# Side-chain changes in a nanobody against a Clostridium nucleotidyltransferase domain-containing protein

Target, a nucleotidyltransferase domain-containing protein from Clostridium: MFESFENVYLFGSIINEKRTPNDIDLLLIYKDFSSRLLIDLDKISTIFDQLYGFSFDLTVLSEHEEEESSFIIRLNSNYLKLK

Starting nanobody (the binder), numbered sequentially: QVKLQQSGGGLVQPGGSLRLSCAASESISDFYTLGWYRQAPGNQRELVATINSDGYTIYADSVKGRFTISRDNAKNTVYLQMNNLEPGDTAVYYCNLKGGNRRHPLTNYWGQGTQVTVSS

This is the structural model for those sequences.
Amino acid sequence: MFESFENVYLFGSIINEKRTPNDIDLLLIYKDFSSRLLIDLDKISTIFDQLYGFSFDLTVLSEHEEEESSFIIRLNSNYLKLK
Amino acid sequence: QVKLQQSGGGLVQPGGSLRLSCAASESISDFYTLGWYRQAPGNQRELVATINSDGYTIYADSVKGRFTISRDNAKNTVYLQMNNLEPGDTAVYYCNLKGGNRRHPLTNYWGQGTQVTVSS
């Protein structure tokens, strides 16, 4: 499911707060724009729509987009690297 | 809700050209991919062309060299230029925008479809 992504990070309120929020924030970073990436994203969207009790906020960036936005740096280490 | 309005289909002879348009009600720069899919009767919907935010493209092998996807961010419109059309290109064509951020979570937004028919 995440094979096409270089990195996967969990961030947001689930990391920064001690309560269990309904929202789960994931950052998915890919290197290669490929047909497999498109397949993986469709699978992720389908699976996460089926998960009871959670709202998933999926942010998808290329490596280039992450570098330009400095997204990970702006999290100020308030994340968990899952991949 | 993102609304997608498609235009530009129709009937064309083999060897002819068509340009499909898909206008979005919101900024297309907010989506990680923009694309075109097609479905002929009795077949599964298949990818035709897609473009990411960095401008990299993917084309189905059957359309490479004949079709070109492009985008105009100022007009919030994605295009598919289809040249040298063949009867096998006959299908309903759908534009697709894939969200990938908090404004537009990872989900698919689909246009209403437009018929392209290639027949002599």

All structures and binding effects described here were predicted by computation, and none was measured.

## The region around target F33 and V60

The first design combined Y56Q in CDR2 with P105G in CDR3 and was predicted to strengthen binding. Glutamine rested against target F33 as tyrosine had, and neither residue at binder position 105 made a lasting contact. Binder D54 gained a hydrogen bond to target H64, while binder L106 lost its backbone hydrogen bond to target S45. Glycine may have relaxed the loop, but the contacts gave no clear explanation. This design became the parent sequence.

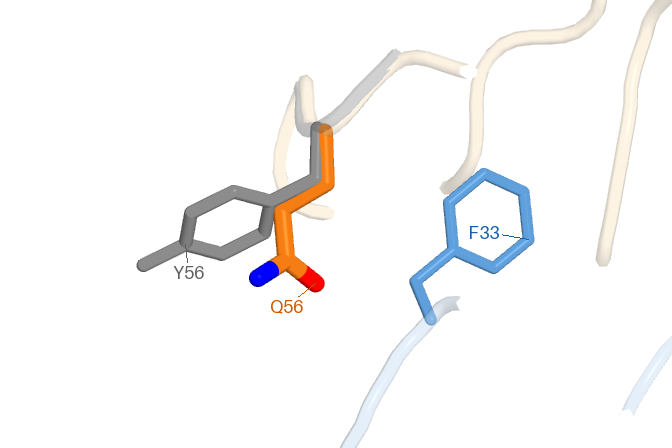
Y56Q beside target F33, with the old side chain in gray, the new one in orange and target residues in blue. Throughout, dashed lines are the polar contacts of just the one model drawn; only those that persist from model to model count as bonds in the text.

Y32G in CDR1 with D54E in CDR2 gave a predicted loss. Glycine gave up the tyrosine's packing against target L41 and V60, probably leaving that hydrophobic surface poorly covered. Glutamate kept the hydrogen bond to target S62 but not the one to H64, and still lay near the like charge of target E65. Neither change was kept.

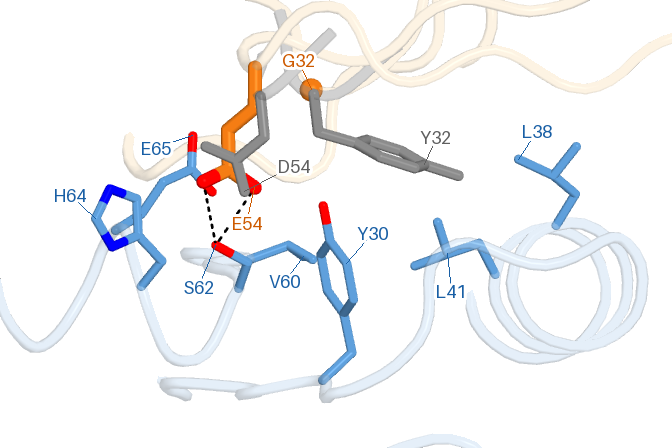
D54E and Y32G with target Y30, L38, L41, V60, S62, H64 and E65.

## CDR2 and the target strand facing CDR3

Pairing N52F in CDR2 with G100L in CDR3 was predicted to weaken binding greatly, and the complex could not be modelled reliably. In the parent sequence, binder N52 hydrogen-bonded to target Y30 and lay against F33, while binder G100 grazed target L58. Phenylalanine could not supply that hydrogen bond, and either larger side chain may have crowded the interface.

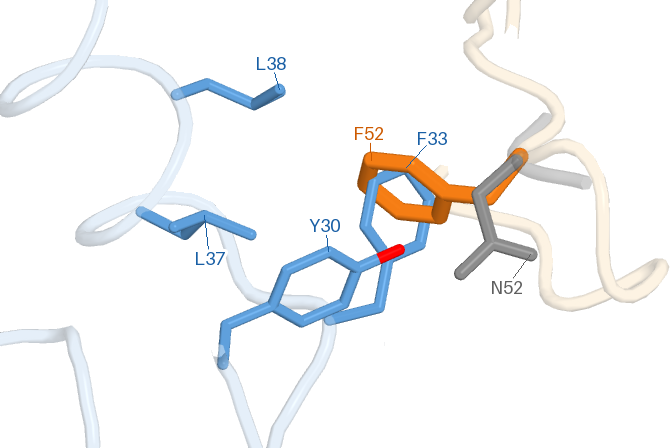
N52F laid onto the parent's pose, with target Y30, F33, L37 and L38.

A design carrying N52P, G100A and N101D was likewise expected to be a much weaker binder, with no dependable placement on the target. Proline removed the amide that had bonded to target Y30. The two CDR3 changes added a methyl group and a negative charge where the loop had brushed target L58, so the cause could not be narrowed to one change.

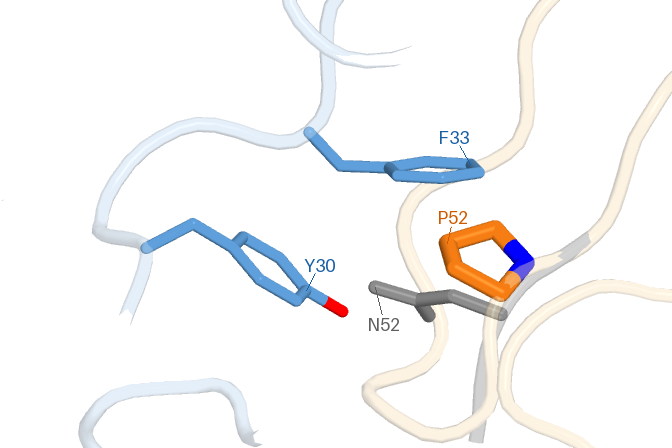
N52P laid onto the parent's pose, with target Y30 and F33.

N52T and S53E, both in CDR2, were together predicted to be strongly deleterious, and the binding mode became uncertain. The original residues had hydrogen-bonded to target Y30 and E65, respectively. Threonine may have been too short to reach Y30, and glutamate would have put a negative charge where serine had donated a bond to an acid.

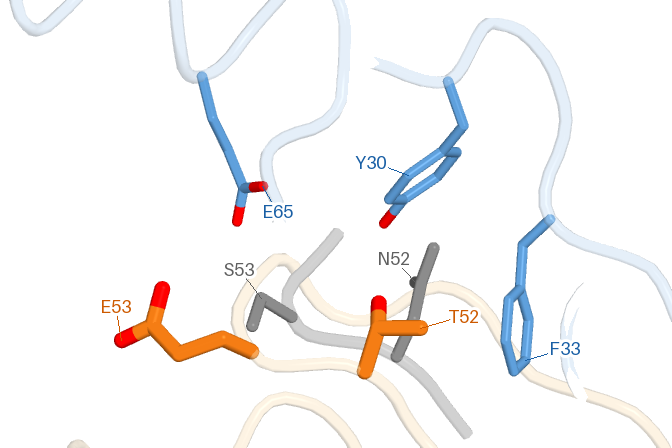
N52T and S53E with target Y30, F33 and E65.

The combination of T50Y and S53D in CDR2 with N101G in CDR3 was inferior by the score. Tyrosine extended the contact at position 50 from target F33 to L38, and glycine formed a backbone hydrogen bond with target L58. Aspartate, however, replaced the hydrogen bond to target E65 with a close approach of like charges, which plausibly outweighed those additions. The parent sequence was retained.

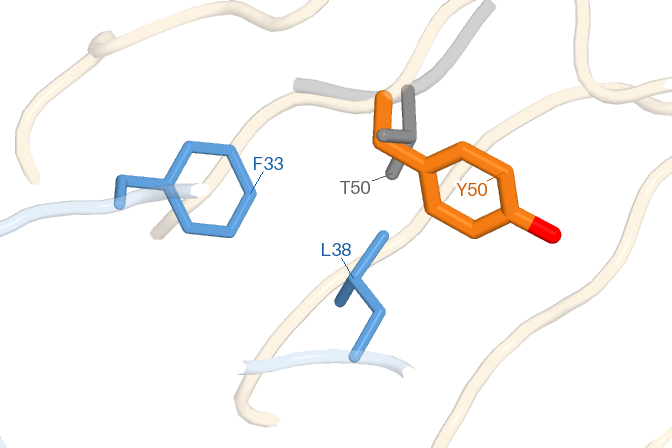
T50Y with target F33 and L38.

Three CDR3 changes, K98T, G100E and R102K, produced a large predicted loss and no trustworthy model of the complex. Binder K98 and G100 had made only glancing contacts with target D42 and L58, and binder R102 had lain against target D57. Removing one positive charge and adding a negative one may have suited this acidic surface poorly.

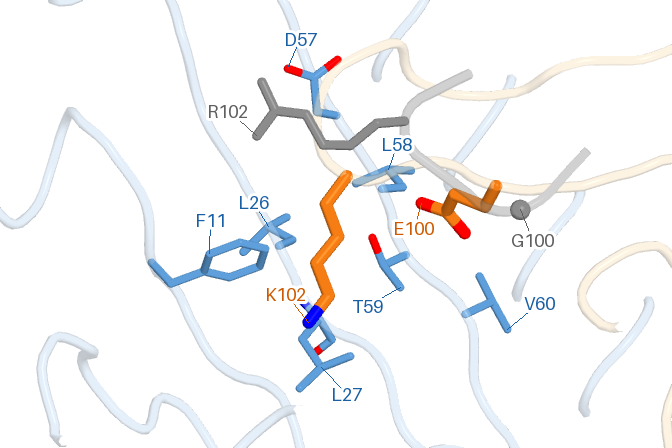
G100E and R102K laid onto the parent's pose, with target residues including D57, L58, T59 and V60.

With N52L in CDR2 and L106I in CDR3, binding was predicted to weaken sharply, and the binder's position was unresolved. Leucine resembles asparagine in size but could not hydrogen-bond to target Y30, suggesting that polarity mattered there. Isoleucine, branched closer to the backbone, might also have disturbed the fit of binder L106 against target S45 and L58.

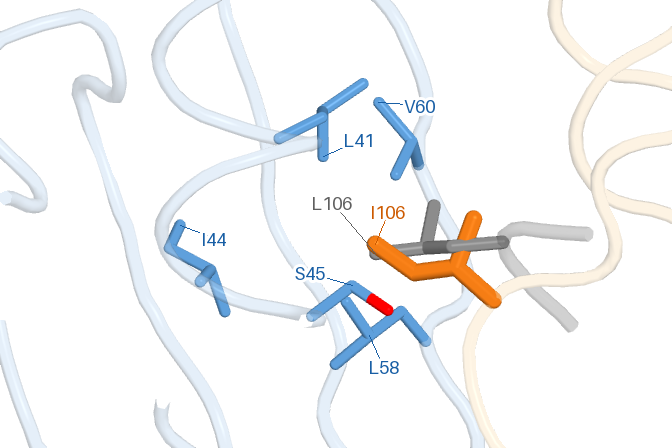
L106I with target L41, I44, S45, L58 and V60.

S53T with N101S was predicted to be about neutral. Threonine preserved the hydrogen bond to target E65 and added some packing against it, consistent with a hydroxyl group being the useful feature. At binder position 101, a faint contact with target L58 gave way to an equally faint one with D57. The changes were not carried forward.

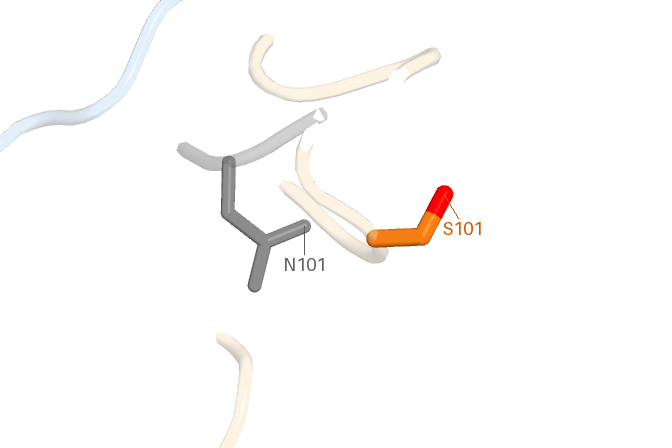
N101S, with the old binder laid onto the new pose and no target residue close enough to be drawn.

## The patch at target L41 and its margins

Y32I in CDR1 with N101G in CDR3 yielded a predicted gain and became the parent sequence. Isoleucine covered target L41 and V60 as tyrosine had, so an aliphatic side chain appeared sufficient for this nonpolar patch. Glycine lightly touched target L58 and T59 and may have eased the loop's fit. The gain came despite the loss of the hydrogen bond from binder D54 to target H64 and of binder R102's packing on target D57, although D54 no longer lay close to target E65.

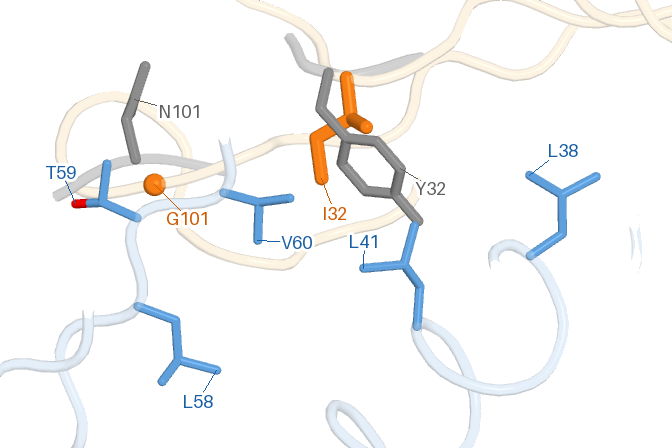
Y32I and N101G with target L38, L41, L58, T59 and V60.

I32L in CDR1, joined by K98P and G99T in CDR3, was far inferior by the score and left the binding mode undetermined. Binder I32 had contacted target L41 and V60, while binder K98 had lain against L41 and formed a salt bridge with target D42. Binder G99 had no persistent contact. Proline followed by threonine would restrict the backbone and may have distorted the base of CDR3.

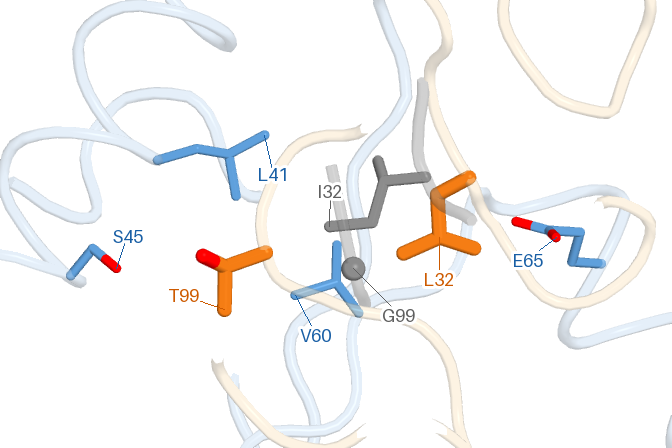
I32L and G99T laid onto the parent's pose, with target L41, S45, V60 and E65.

Predicted binding was essentially unchanged by D54Q in CDR2 with G101E in CDR3. Glutamine reproduced the aspartate's hydrogen bond to target S62 and its packing on H64, so a charge seemed unnecessary there. Glutamate lost the glycine's marginal contacts with target L58 and T59 and made no stable new ones. The parent sequence stayed in place.

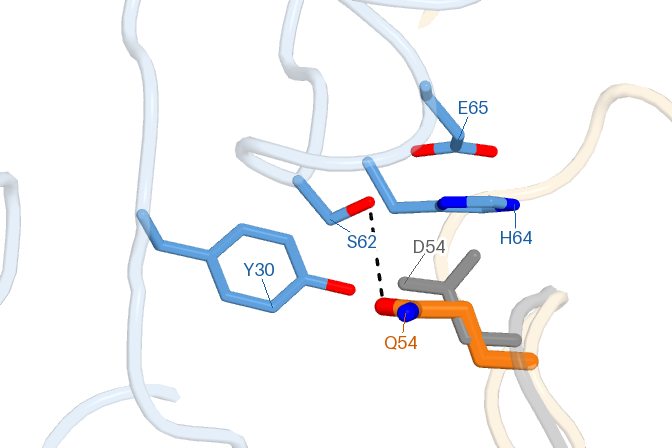
D54Q with target Y30, S62, H64 and E65.

D30N in CDR1 and T107Y in CDR3 were jointly predicted to be beneficial, and both were kept. Neither position steadily contacted the target before or after, so the effect was presumably indirect. Binder R103 gained a backbone hydrogen bond with target F56, and binder L106 reached target L41. Meanwhile, binder I32 lost contact with L41, and binder G100 lost a backbone hydrogen bond with target V60.

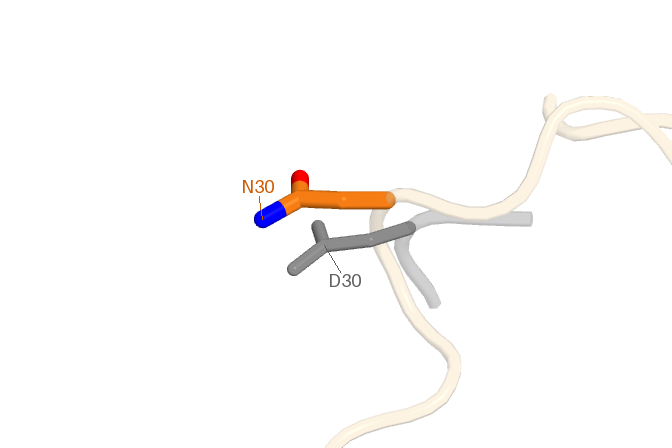
D30N, with no target residue close enough to be drawn.

## Backbone pairing at target F56 and neighboring contacts

The design with G100R and G105F in CDR3 was expected to be a weaker binder and was set aside. Arginine only skimmed target L58, T59 and V60. Phenylalanine made no steady contact and lost the backbone hydrogen bond that binder G105 had formed with target F56. Binder R103 also lost its bond to F56, and binder L106 its packing on target L58. The bulkier residues may have pulled the loop away from the strand.

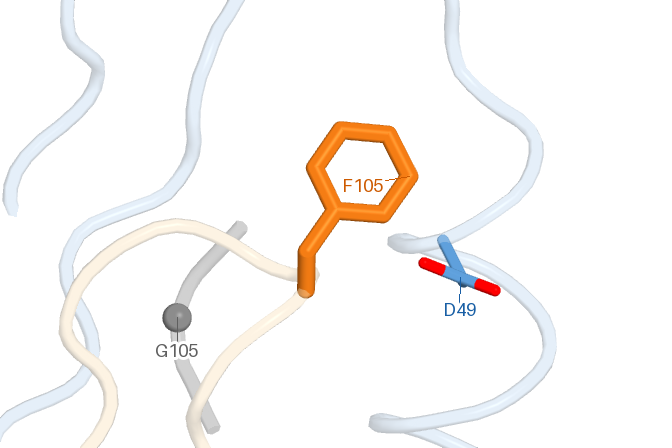
G105F near target D49, with the old binder laid onto the new pose.

A large predicted loss followed N52E in CDR2 with R102K in CDR3, and no credible pose emerged. Glutamate lengthened and charged the side chain that had met target Y30 and F33. Lysine kept the positive charge but lacked the flat guanidinium group of the arginine, which in this parent again lay against target D57. Either change could have been responsible.

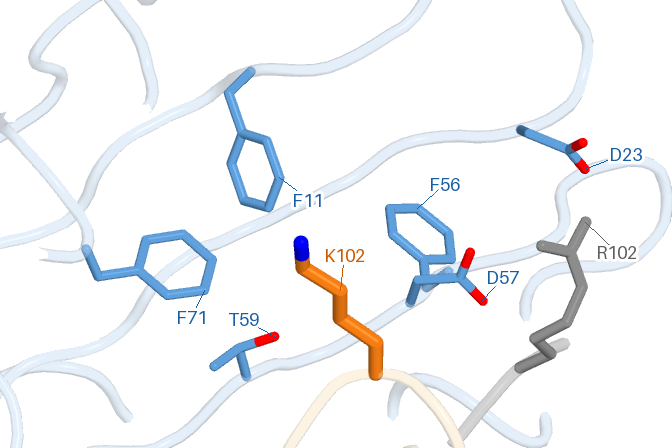
R102K laid onto the parent's pose, with target residues including D23, F56, D57 and T59.

I28V and L34M in CDR1, together with K98L in CDR3, were predicted to strengthen binding and formed the new parent sequence. Binder positions 28 and 34 had no lasting target contact in either form. Leucine gave up the salt bridge with target D42 but stayed against L41, a suitably nonpolar partner. Binder N30 now lay against target T59 and V60 and hydrogen-bonded to the V60 backbone, suggesting that CDR1 had settled closer. This may have offset the lost contacts of binder R103 with target F56 and of binder L106 with L41.

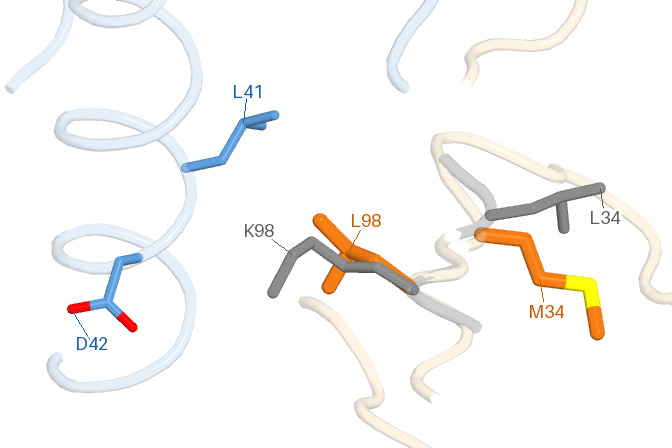
K98L and L34M with target L41 and D42.

T50F and I51M in CDR2, with G105K in CDR3, were predicted to be deleterious, and the binder adopted a different pose. Phenylalanine contacted target F33 and V60, whereas threonine had met L38. Methionine lost the isoleucine's slight contact with F33. Lysine lost the backbone hydrogen bond with target F56 and only grazed target R74. Added bulk at position 50 or 105 may have displaced the binder, and the changes were discarded.

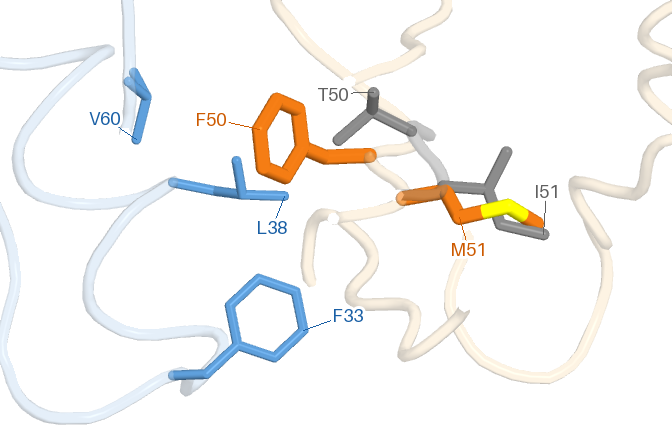
T50F and I51M with target F33, L38 and V60, with the old binder laid onto the new pose.

## What the predictions favor against this target

The best design carried I28V, D30N, Y32I, L34M, Y56Q, K98L, N101G, P105G and T107Y. It was expected to be a much stronger binder than the starting nanobody, and its interface was modelled with confidence.

Its sequence: QVKLQQSGGGLVQPGGSLRLSCAASESVSNFITMGWYRQAPGNQRELVATINSDGQTIYADSVKGRFTISRDNAKNTVYLQMNNLEPGDTAVYYCNLLGGGRRHGLYNYWGQGTQVTVSS

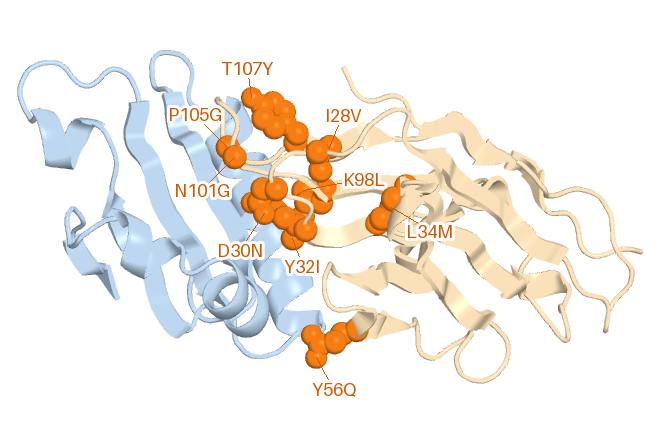
The whole final complex, with the target in pale blue, the binder in pale orange and side chains that differ from the start as orange spheres.

Because changes were always made in groups, the preferences at single positions remained inferences. In CDR2, the predictions favored asparagine at binder position 52, bonded to target Y30 and resting on F33. Every design that replaced it suffered a large predicted loss. Position 53 suited serine or threonine facing target E65, and position 54 accepted aspartate or glutamine as a partner for target S62. Binder T33, Q56 and I58 completed the packing around target F33.

The target's nonpolar surface favored aliphatic partners: binder I32 against V60, L98 against L41, and L106 against I44, S45 and L58. The target strand from F56 to V60 was held largely through backbone hydrogen bonds, made by binder N30, G101, R103, H104 and G105. Glycine suited binder positions 100 and 105, while position 101 was more tolerant.

The predictions argued against replacing binder N52, placing an acid at position 53, stripping the side chain from position 32, or putting aromatic bulk at position 50. In CDR3, they disfavored proline at position 98, lysine in place of R102, and large side chains at positions 100 and 105, where the loop ran along the target strand.